An arginine in a loop of LSm6, the U6 snRNA-associated Sm-like protein, was the most distinctive residue of the site studied here. In the starting design, an antibody Fv, both the heavy and the light chain converged on it. No binding was measured, and every structure and outcome described here was computed.

Target sequence: MSTNGESPAPEGAGDSRDPSGFLSEIIGAPVTVKLNSGIVYKGDLQSVDGYMNIALERCKEVAEGRVIRNWGDAFVRGNNVTYISADNA

Starting design: VH: DVQLQESGPGLVKPSQSLSLTCTVTGYSISSGHFLNWIRQFPGNKLEWMGYIYNSELKDYNPSLKSRISITRDTSKNQFFLQLNSVTTEDTATYYCAIERGSSDYWGQGTLVTVSA VL: DIVLTQSPTIMSVSPGEKVTLTCSASSSVSGGTSYWYQQKPGSSPKVWIYSTSNLASGVPARFSGSGSGTSYSLTISSMEAEDAASYFCLQEGSTPETFGGGTKLELK

A model of the two together, with the target as the first chain:
């Protein structure tokens, strides 16, 4: 076992996880996207870029416990996103 | 492999309720996909009946909303259709379907005949 | 409710002929997302074309979709025997989602 490769690991800050790694793992999965405006979208994650711009398939806008509009293929600008979460494992 | 299978009585009398079960294998319905019921009348016309996403997010075709209920049981990986006060005009093949991305998964359908 | 009209109800086409199926929407409302479904006897409907012009997985390249507003089309550049089926358009942009009445495409 070559343990000598661990010596340059930085200390101090906690484990810094790349959010793009999480998003890469959930490509093709159903997600919920909440915007800063409070709008909620549900759709299948097609792609995400380094600026958190998000492409969704079968995108539905949800309000007050119901779908209020179907958007189909939708693009969401990253600067408007509060969060994105996976809806399935 | 995702498979959906409708089950329930094939014959229902007028004024009674129609109850169908969709059993899903190869996919967990506890995830965030929309679970739909669609029916196809004699003459092949299709009608979207409604969906459930979870217990709090569902919607129904306005033409049916006073008579329809869609529910699910994630522990059995099943979702259900109940249509009350049926008439002969509710005779149709009933499908369950799951929307997933650019494609859908559909059951094979079950014929329900409403007849005295 | 948006009514989708497909006419004719039955279309007979010789092998190798170009086929155009049409779907006309009742509302002057633009912009519903348009889908096409294929259904063969004894089988459930399958998504064939999504978002007006994108082919679903496994759909042969001889198929294409187009349209906007109240007029949408599915085209087969050269009819094959396996293309004989019923085709339905769907709109998802306005609730309730509605299907067209379908066109049964037969091989002459």
């Amino acid at each position: 076992m070559s343990t000598n490769g661990e010596s340059p690991a930085p200390e101090g800050a906690g484990d810094s996880r790349d959010p793009s790694g999480f998003l890469s793992e959930i490509i093709g999965a159903p997600v919920t996207v909440k915007l800063n405006s409070g709008i909620v979208y549900k759709g299948d994650l097609q792609s995400v870029d380094g600026y958190m711009n998000i492409a969704l398939e079968r995108c539905k806008e949800v309000a007050e416990g119901r779908v209020i509009r179907n958007w189909g293929d939708a693009f969401v600008r990253g600067n408007n996103v509060t969060y994105i979460s996976a809806d399935n494992a | 492999d995702v498979q959906l299978q409708e089950s329930g009585p094939g014959l229902v009398k007028p004024s009674q309720s129609l109850s169908l079960t969709c059993t899903v294998t190869g996919y967990s319905i506890s995830s965030g996909h929309f679970l739909n019921w669609i029916r196809q009348f004699p003459g092949n016309k299709l009608e979207w009946m409604g969906y459930i996403y979870n217990s709090e997010l569902k919607d129904y075709n306005p033409s049916l909303k006073s008579r329809i209920s869609i529910t699910r049981d994630t522990s059995k990986n099943q979702f259900f259709l109940q249509l009350n006060s049926v008439t002969t005009e509710d005779t149709a093949t009933y499908y369950c379907a799951i929307e997933r991305g650019s494609s859908d998964y559909w059951g094979q359908g079950t014929l329900v005949t409403v007849s005295a | 409710d948006i009514v989708l009209t497909q006419s004719p109800t039955i279309m007979s086409v010789s092998p190798g002929e170009k086929v155009t199926l049409t779907c006309s929407a009742s509302s002057s409302v633009s912009g519903g997302t348009s889908y096409w479904y294929q259904q063969k006897p004894g089988s459930s409907p399958k998504v064939w074309i999504y978002s007006t012009s994108n082919l679903a997985s496994g759909v042969p390249a001889r198929f294409s979709g187009s349209g906007s507003g109240t007029s949408y089309s599915l085209t087969i550049s050269s009819m094959e025997a396996e293309d004989a089926a019923s085709y339905f358009c769907l709109q998802e942009g306005s609730t309730p989602e509605t299907f067209g009445g379908g066109t049964k495409l037969e091989l002459k």

Antibody residues carry the prefix H: (heavy) or L: (light), and target residues carry none. Numbering is sequential along each chain rather than following an antibody convention.

## Variant 1: H:Ser31

The variant with H:serine 31 to glycine was predicted to bind more strongly than the starting design. In CDR-H1, the serine had rested against Asn88, whereas the glycine only brushed Asp87. H:His33 shifted from Pro30 to Asn88, and H:Arg100 gained a salt bridge with Asp44 and a hydrogen bond to the Gly28 backbone, although H:Gly101 lost its backbone bond to Arg58. Removing the side chain may have let the loops settle differently. The substitution was carried forward.

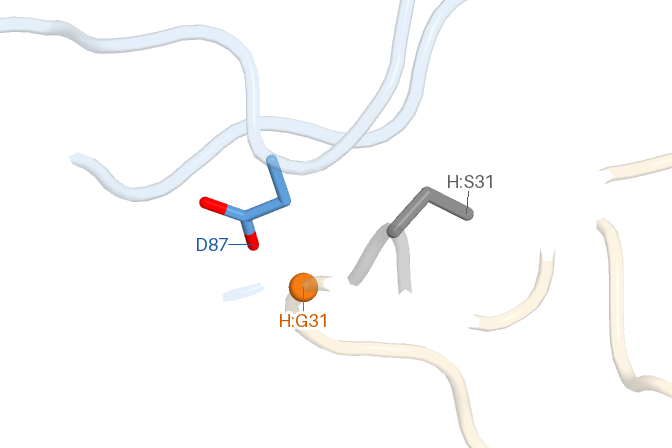
H:serine 31 to glycine near Asp87, with the old binder laid onto the new pose, the old side chain in gray, the new residue in orange and the target in blue. Only one of the repeated predictions is pictured each time, with dashes for its possible hydrogen bonds; the text follows the consensus of the predictions, so the two can differ.

## Variant 2: H:Ser30 and H:Tyr51

For H:serine 30 to alanine with H:tyrosine 51 to proline, the predicted result was a large loss relative to the best design so far. The serine had lain lightly against Asp87 and Asn88, and the CDR-H2 tyrosine against Val67, but the variant could not be placed reliably on the target. Proline restricts the backbone and may have distorted CDR-H2, though the two substitutions could not be separated.

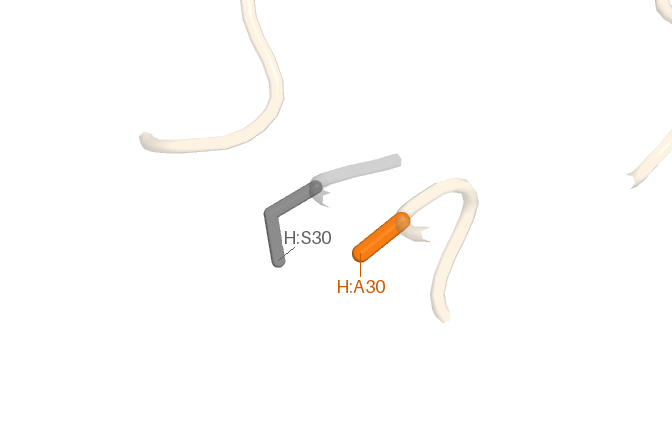
H:serine 30 to alanine, with no target residue close enough to be drawn.

## Variant 3: L:Glu92

In the presence of L:glutamate 92 to aspartate, modelled binding appeared diminished. This CDR-L3 glutamate had packed against Arg58 and formed a salt bridge with it, while its backbone bonded to Asn70. The variant's pose was too uncertain to interpret. Aspartate keeps the charge but is one methylene shorter, which suggested that reach mattered.

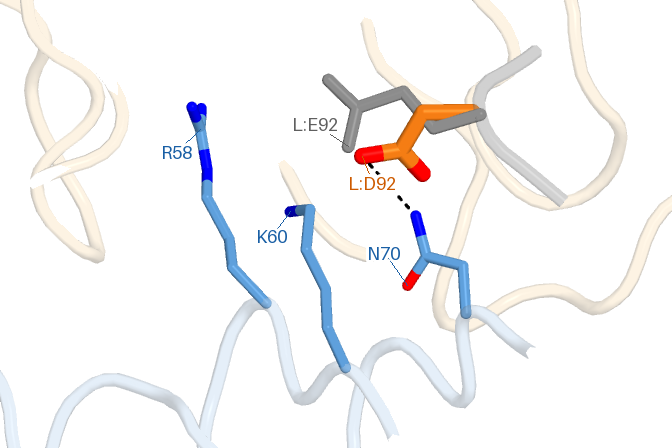
L:glutamate 92 to aspartate beside Arg58, Lys60 and Asn70.

## Variant 4: L:Gly32

The form carrying L:glycine 32 to lysine was predicted to perform better than the best design so far. The CDR-L1 glycine had grazed Gly72 and Asp73, and the lysine extended this light contact to Trp71. H:Gly101 also recovered its backbone bond to Arg58. A positive charge near Asp73 may have helped, although no salt bridge was seen. The lysine was retained.

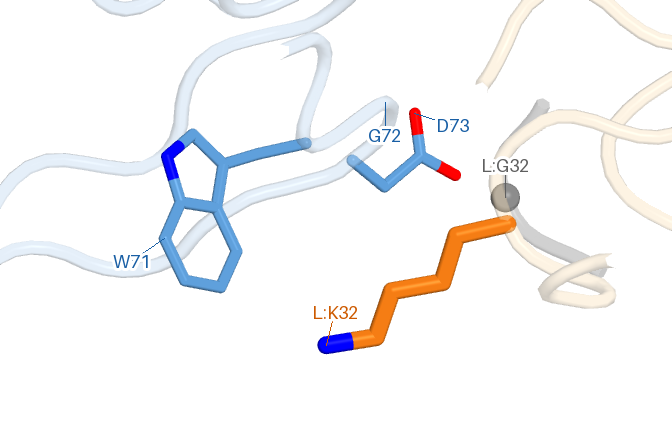
L:glycine 32 to lysine near Trp71, Gly72 and Asp73.

## Variant 5: H:Phe34

The H:phenylalanine 34 to tyrosine variant was predicted to bind far more weakly than the best design so far. The CDR-H1 phenylalanine had packed against Lys60 and Val67. Tyrosine kept only the Lys60 contact, and L:Glu92 no longer packed against Arg58. The added hydroxyl probably fitted poorly in a space suited to a nonpolar ring.

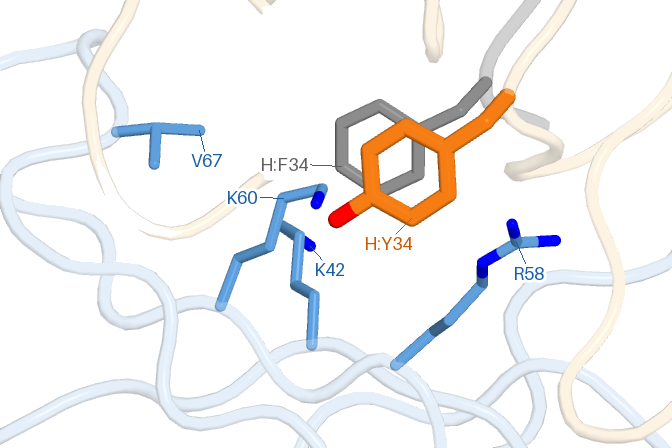
H:phenylalanine 34 to tyrosine among Lys42, Arg58, Lys60 and Val67.

## Variant 6: H:Gly32

H:glycine 32 to alanine brought a loss in computed binding. Both residues made a backbone-to-backbone hydrogen bond with Asp87, but with alanine present, H:Tyr53 stopped packing against that aspartate. Even a methyl group may have crowded this part of CDR-H1 or altered its backbone preferences.

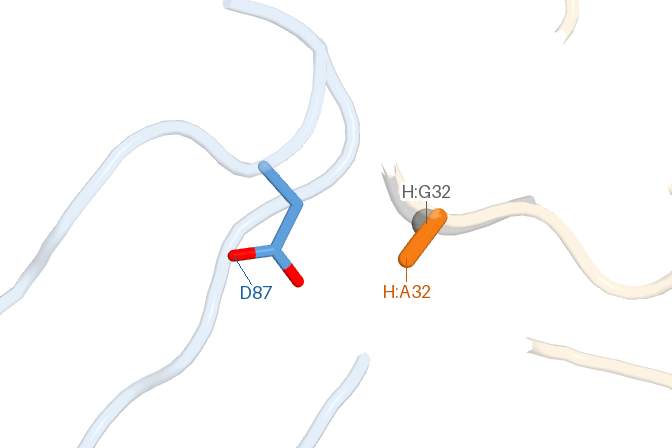
H:glycine 32 to alanine beside Asp87.

## Variant 7: H:Leu57

With H:leucine 57 to glutamine, predicted binding was greatly diminished. The CDR-H2 leucine had nestled among Lys42, Val62, Arg66 and Val67, and the variant had no dependable pose. Valines and the aliphatic stems of lysine and arginine offer a greasy surface, which a polar amide would presumably cover less well.

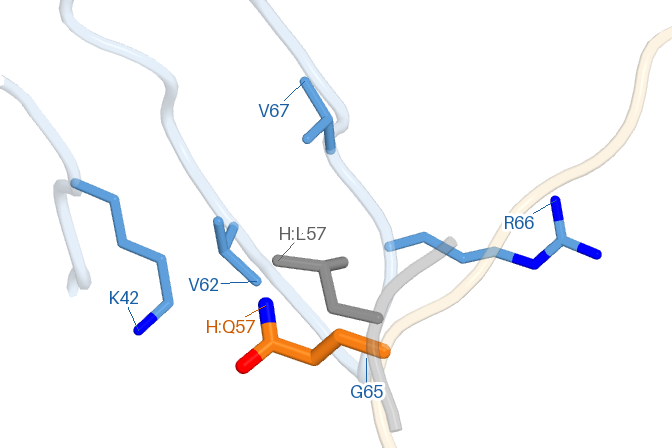
H:leucine 57 to glutamine among Lys42, Val62, Gly65, Arg66 and Val67.

## Variant 8: H:His33 and L:Ser30

The form combining H:histidine 33 to arginine with L:serine 30 to asparagine outperformed the best design so far in the prediction. The histidine had lain against Pro30 and Asn88. Arginine kept the Pro30 contact, formed a salt bridge with Asp44 and bonded to the Gly28 backbone, a partner that H:Arg100 gave up. H:Gly32 also lost its backbone bond to Asp87. In CDR-L1, the asparagine just reached Trp71, where serine had made no lasting contact.

The long, positively charged arginine offered the more obvious explanation, but neither substitution was tested alone. Both were carried forward.

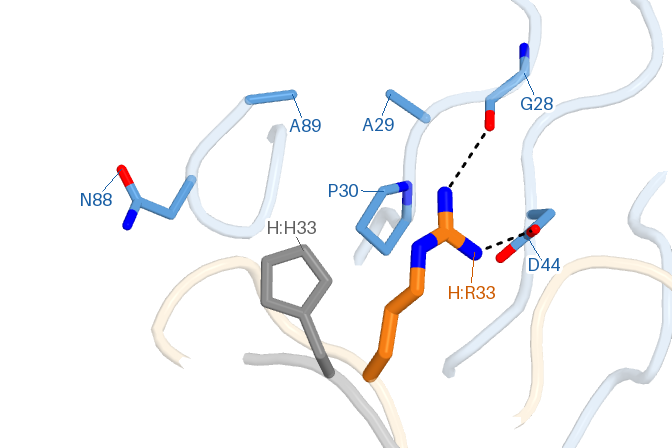
H:histidine 33 to arginine near Gly28, Pro30, Asp44 and Asn88.

## Variant 9: H:Lys58 and H:Asp59

The variant with H:lysine 58 to isoleucine and H:aspartate 59 to asparagine was predicted to bind on a par with the best design so far. In CDR-H2, isoleucine preserved the lysine's backbone bond with Gly65. Asparagine kept the aspartate's contact with Arg66, and also packed against Val67 and bonded to its backbone. H:Tyr51 gained contact with Lys60, and L:Thr33 with Trp71. These additions brought no net advantage, and the pair was not kept.

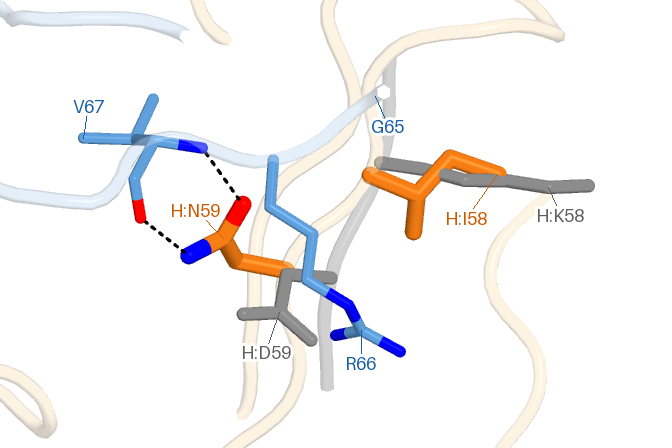
H:lysine 58 to isoleucine and H:aspartate 59 to asparagine beside Gly65, Arg66 and Val67.

## Variant 10: H:Gly32

When H:glycine 32 to alanine was tried again, now beside H:Arg33, the result was a large predicted loss. Glycine had only skimmed Pro30 and Asp87, whereas alanine packed against Asp87 and restored the backbone bond with it. The contacts thus did not explain the loss. Alanine's poorer showing in both backgrounds suggested that the loop depended on the conformational freedom of glycine.

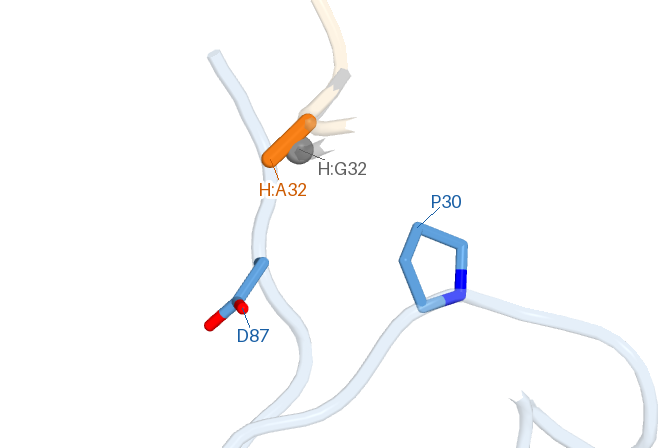
H:glycine 32 to alanine near Pro30 and Asp87.

## Variant 11: H:Asp59 and L:Glu92

In the presence of H:aspartate 59 to asparagine and L:glutamate 92 to aspartate, binding appeared reduced in the model. The asparagine again added contacts with Val67, and H:Tyr51 reached Lys60. L:Asp92 kept the backbone bond to Asn70 but lacked the glutamate's salt bridge with Arg58. Together with variant 3, this pointed to the shortened acid as the likely cause.

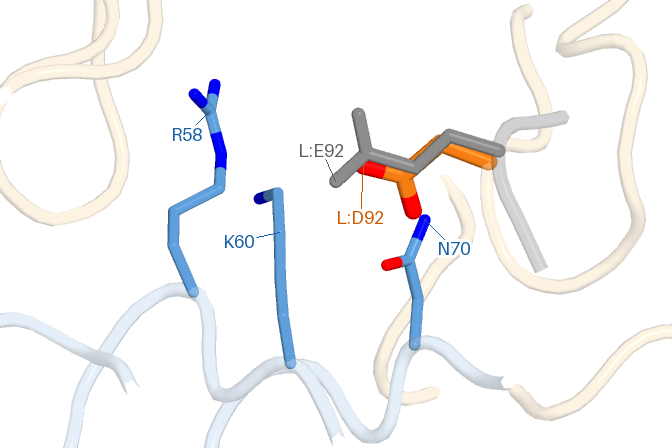
L:glutamate 92 to aspartate near Arg58, Lys60 and Asn70.

## Variant 12: L:Thr52

The L:threonine 52 to alanine form was predicted to perform about as well as the best design so far. Neither residue made sustained contact with the target from this CDR-L2 position, so the interface probably had little to lose or gain. Threonine remained in place.

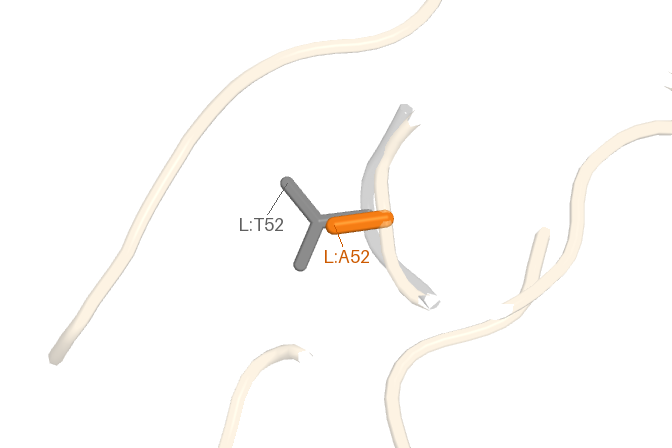
L:threonine 52 to alanine, with no target residue near enough to be drawn.

## Variant 13: H:Asp59

With H:aspartate 59 to asparagine alone, predicted binding matched that of the best design so far. The Arg66 contact persisted, the Val67 packing and backbone bond reappeared, H:Tyr51 met Lys60, and H:Ser102 bonded to Asp73. These gains may have been offset by removing a negative charge beside Arg66. The substitution was not adopted, but its neutrality strengthened the case against L:Asp92 in variant 11.

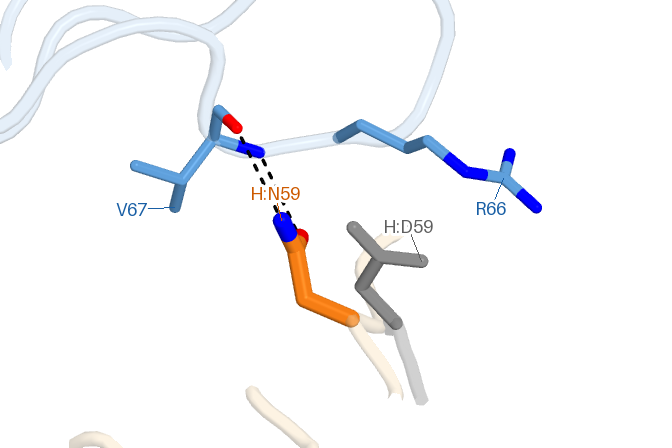
H:aspartate 59 to asparagine beside Arg66 and Val67.

## Variant 14: H:Gly31

For H:glycine 31 to aspartate, the computed result was a loss. Glycine had sat lightly against Pro30, Asp87 and Asn88, while aspartate packed against Asn88, as the original serine had. Both side chains fared worse than glycine, suggesting that the position was best left small and flexible. Repulsion from Asp87 may have added to the cost of aspartate.

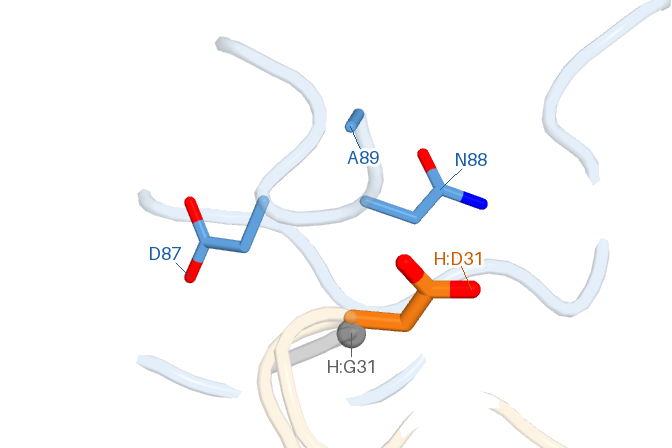
H:glycine 31 to aspartate near Asp87, Asn88 and Ala89.

## Variant 15: H:Lys58 and L:Glu92

With H:lysine 58 to isoleucine and L:glutamate 92 to aspartate together, predicted binding declined. This time isoleucine did not maintain the backbone bond with Gly65. The aspartate again held Asn70 through its backbone but made no salt bridge with Arg58. Because isoleucine had been tolerated in variant 9, the aspartate was the likelier cause, though both may have contributed.

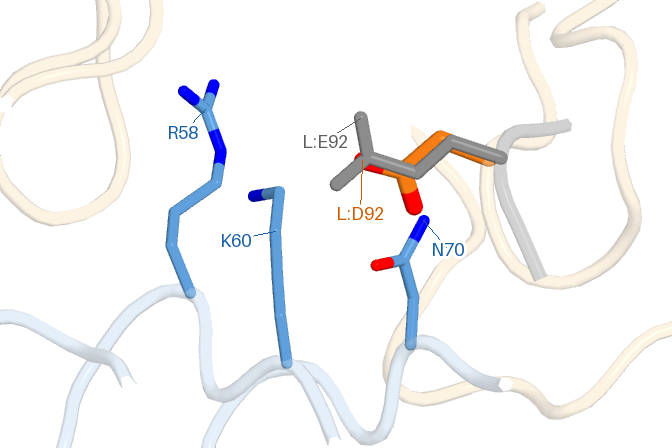
L:glutamate 92 to aspartate alongside Arg58, Lys60 and Asn70.

## Variant 16: H:Tyr51 and L:Thr33

The form with H:tyrosine 51 to serine and L:threonine 33 to aspartate was predicted to perform far worse than the best design so far. The tyrosine had packed against Val67 and bonded to its backbone, and the CDR-L1 threonine had rested on Asn70. No trustworthy pose emerged for the variant. Serine is probably too short to stand in for tyrosine, and both variants that removed this ring fared badly, but each carried a second substitution.

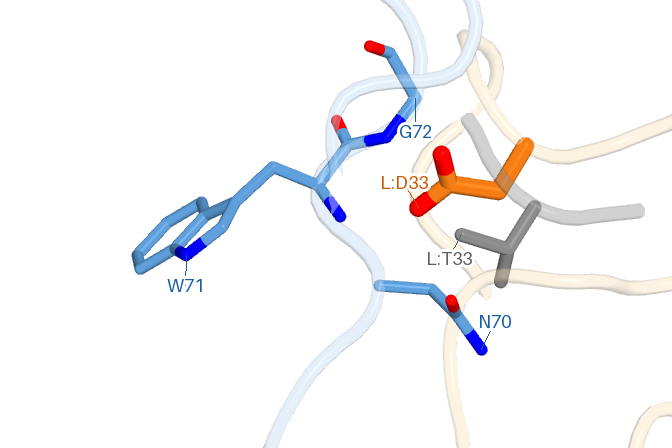
L:threonine 33 to aspartate near Asn70, Trp71 and Gly72.

## Variant 17: H:Glu99 and L:Glu92

The variant with H:glutamate 99 to glutamine and L:glutamate 92 to glutamine was predicted to bind far more weakly than the best design so far. H:Glu99, in CDR-H3, had formed salt bridges with Arg58 and Lys60, and L:Glu92 with Arg58. Both glutamines still hydrogen-bonded to Arg58, but the salt bridges were gone. Since glutamine nearly matches glutamate in shape, the loss probably reflected the missing charges, although it could not be apportioned between them.

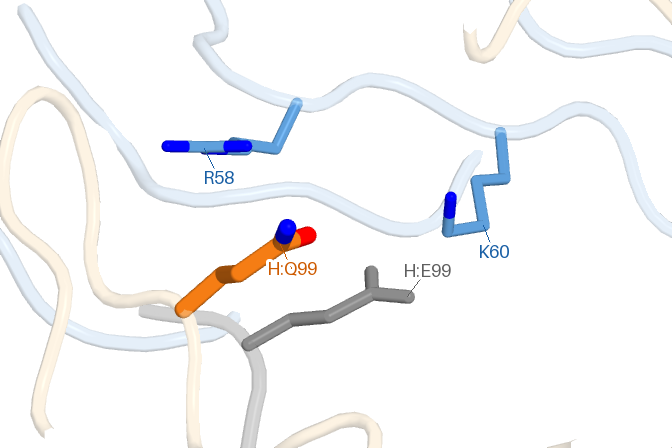
H:glutamate 99 to glutamine beside Arg58 and Lys60.

## Variant 18: H:Ser55

H:serine 55 to aspartate gave predicted parity with the best design so far. Neither side chain engaged the target steadily from this CDR-H2 position, so the new charge apparently found no partner. It was not retained.

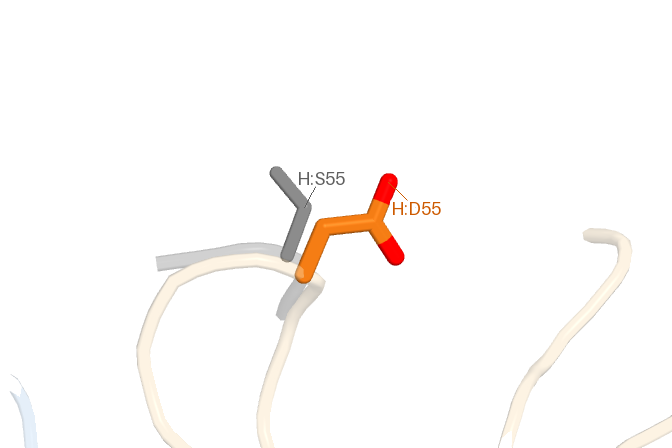
H:serine 55 to aspartate, with no target residue within drawing distance.

## The design and its site

The best design overall was variant 8, which carried H:serine 31 to glycine, H:histidine 33 to arginine, L:serine 30 to asparagine and L:glycine 32 to lysine. It was predicted to bind far better than the starting design, and its interface was modelled with confidence.

Final design: VH: DVQLQESGPGLVKPSQSLSLTCTVTGYSISGGRFLNWIRQFPGNKLEWMGYIYNSELKDYNPSLKSRISITRDTSKNQFFLQLNSVTTEDTATYYCAIERGSSDYWGQGTLVTVSA VL: DIVLTQSPTIMSVSPGEKVTLTCSASSSVNGKTSYWYQQKPGSSPKVWIYSTSNLASGVPARFSGSGSGTSYSLTISSMEAEDAASYFCLQEGSTPETFGGGTKLELK

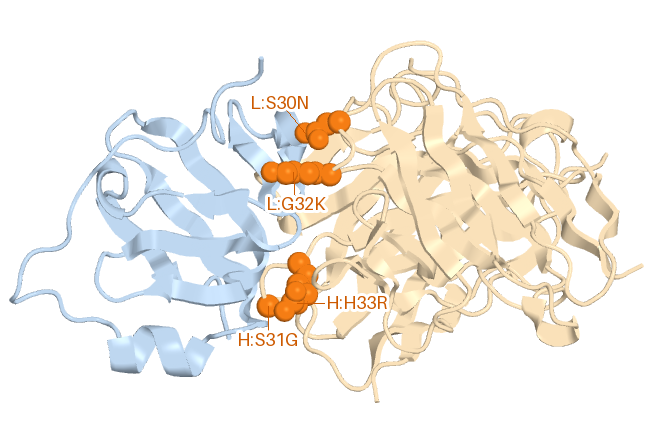
The whole final complex, with the target in pale blue, the binder in pale orange and the side chains that differ from the start as orange spheres.

The predictions favored a binder that met Arg58 and Lys60 with negative charge, supplied by H:Glu99 and L:Glu92, the latter needing the full length of glutamate. The backbones of H:Gly101 and H:Ser103 and the side chain of L:Tyr35 added hydrogen bonds to Arg58. Over the neighboring surface of Lys42, Lys60, Val62, Arg66 and Val67, they favored nonpolar packing by H:Phe34 and H:Leu57, and probably the ring of H:Tyr51. At the margins, they favored glycine at H:31 and H:32, lysine at L:32 near Asp73 and, on the evidence of a paired substitution, arginine at H:33 facing Gly28 and Asp44.

They disfavored shortening L:Glu92, neutralizing the two glutamates, adding polarity at H:34 or H:57, and placing side chains on the CDR-H1 glycines. The changes tried at H:55, H:59 and L:52 made little difference on their own, and extra contacts did not by themselves improve predicted binding.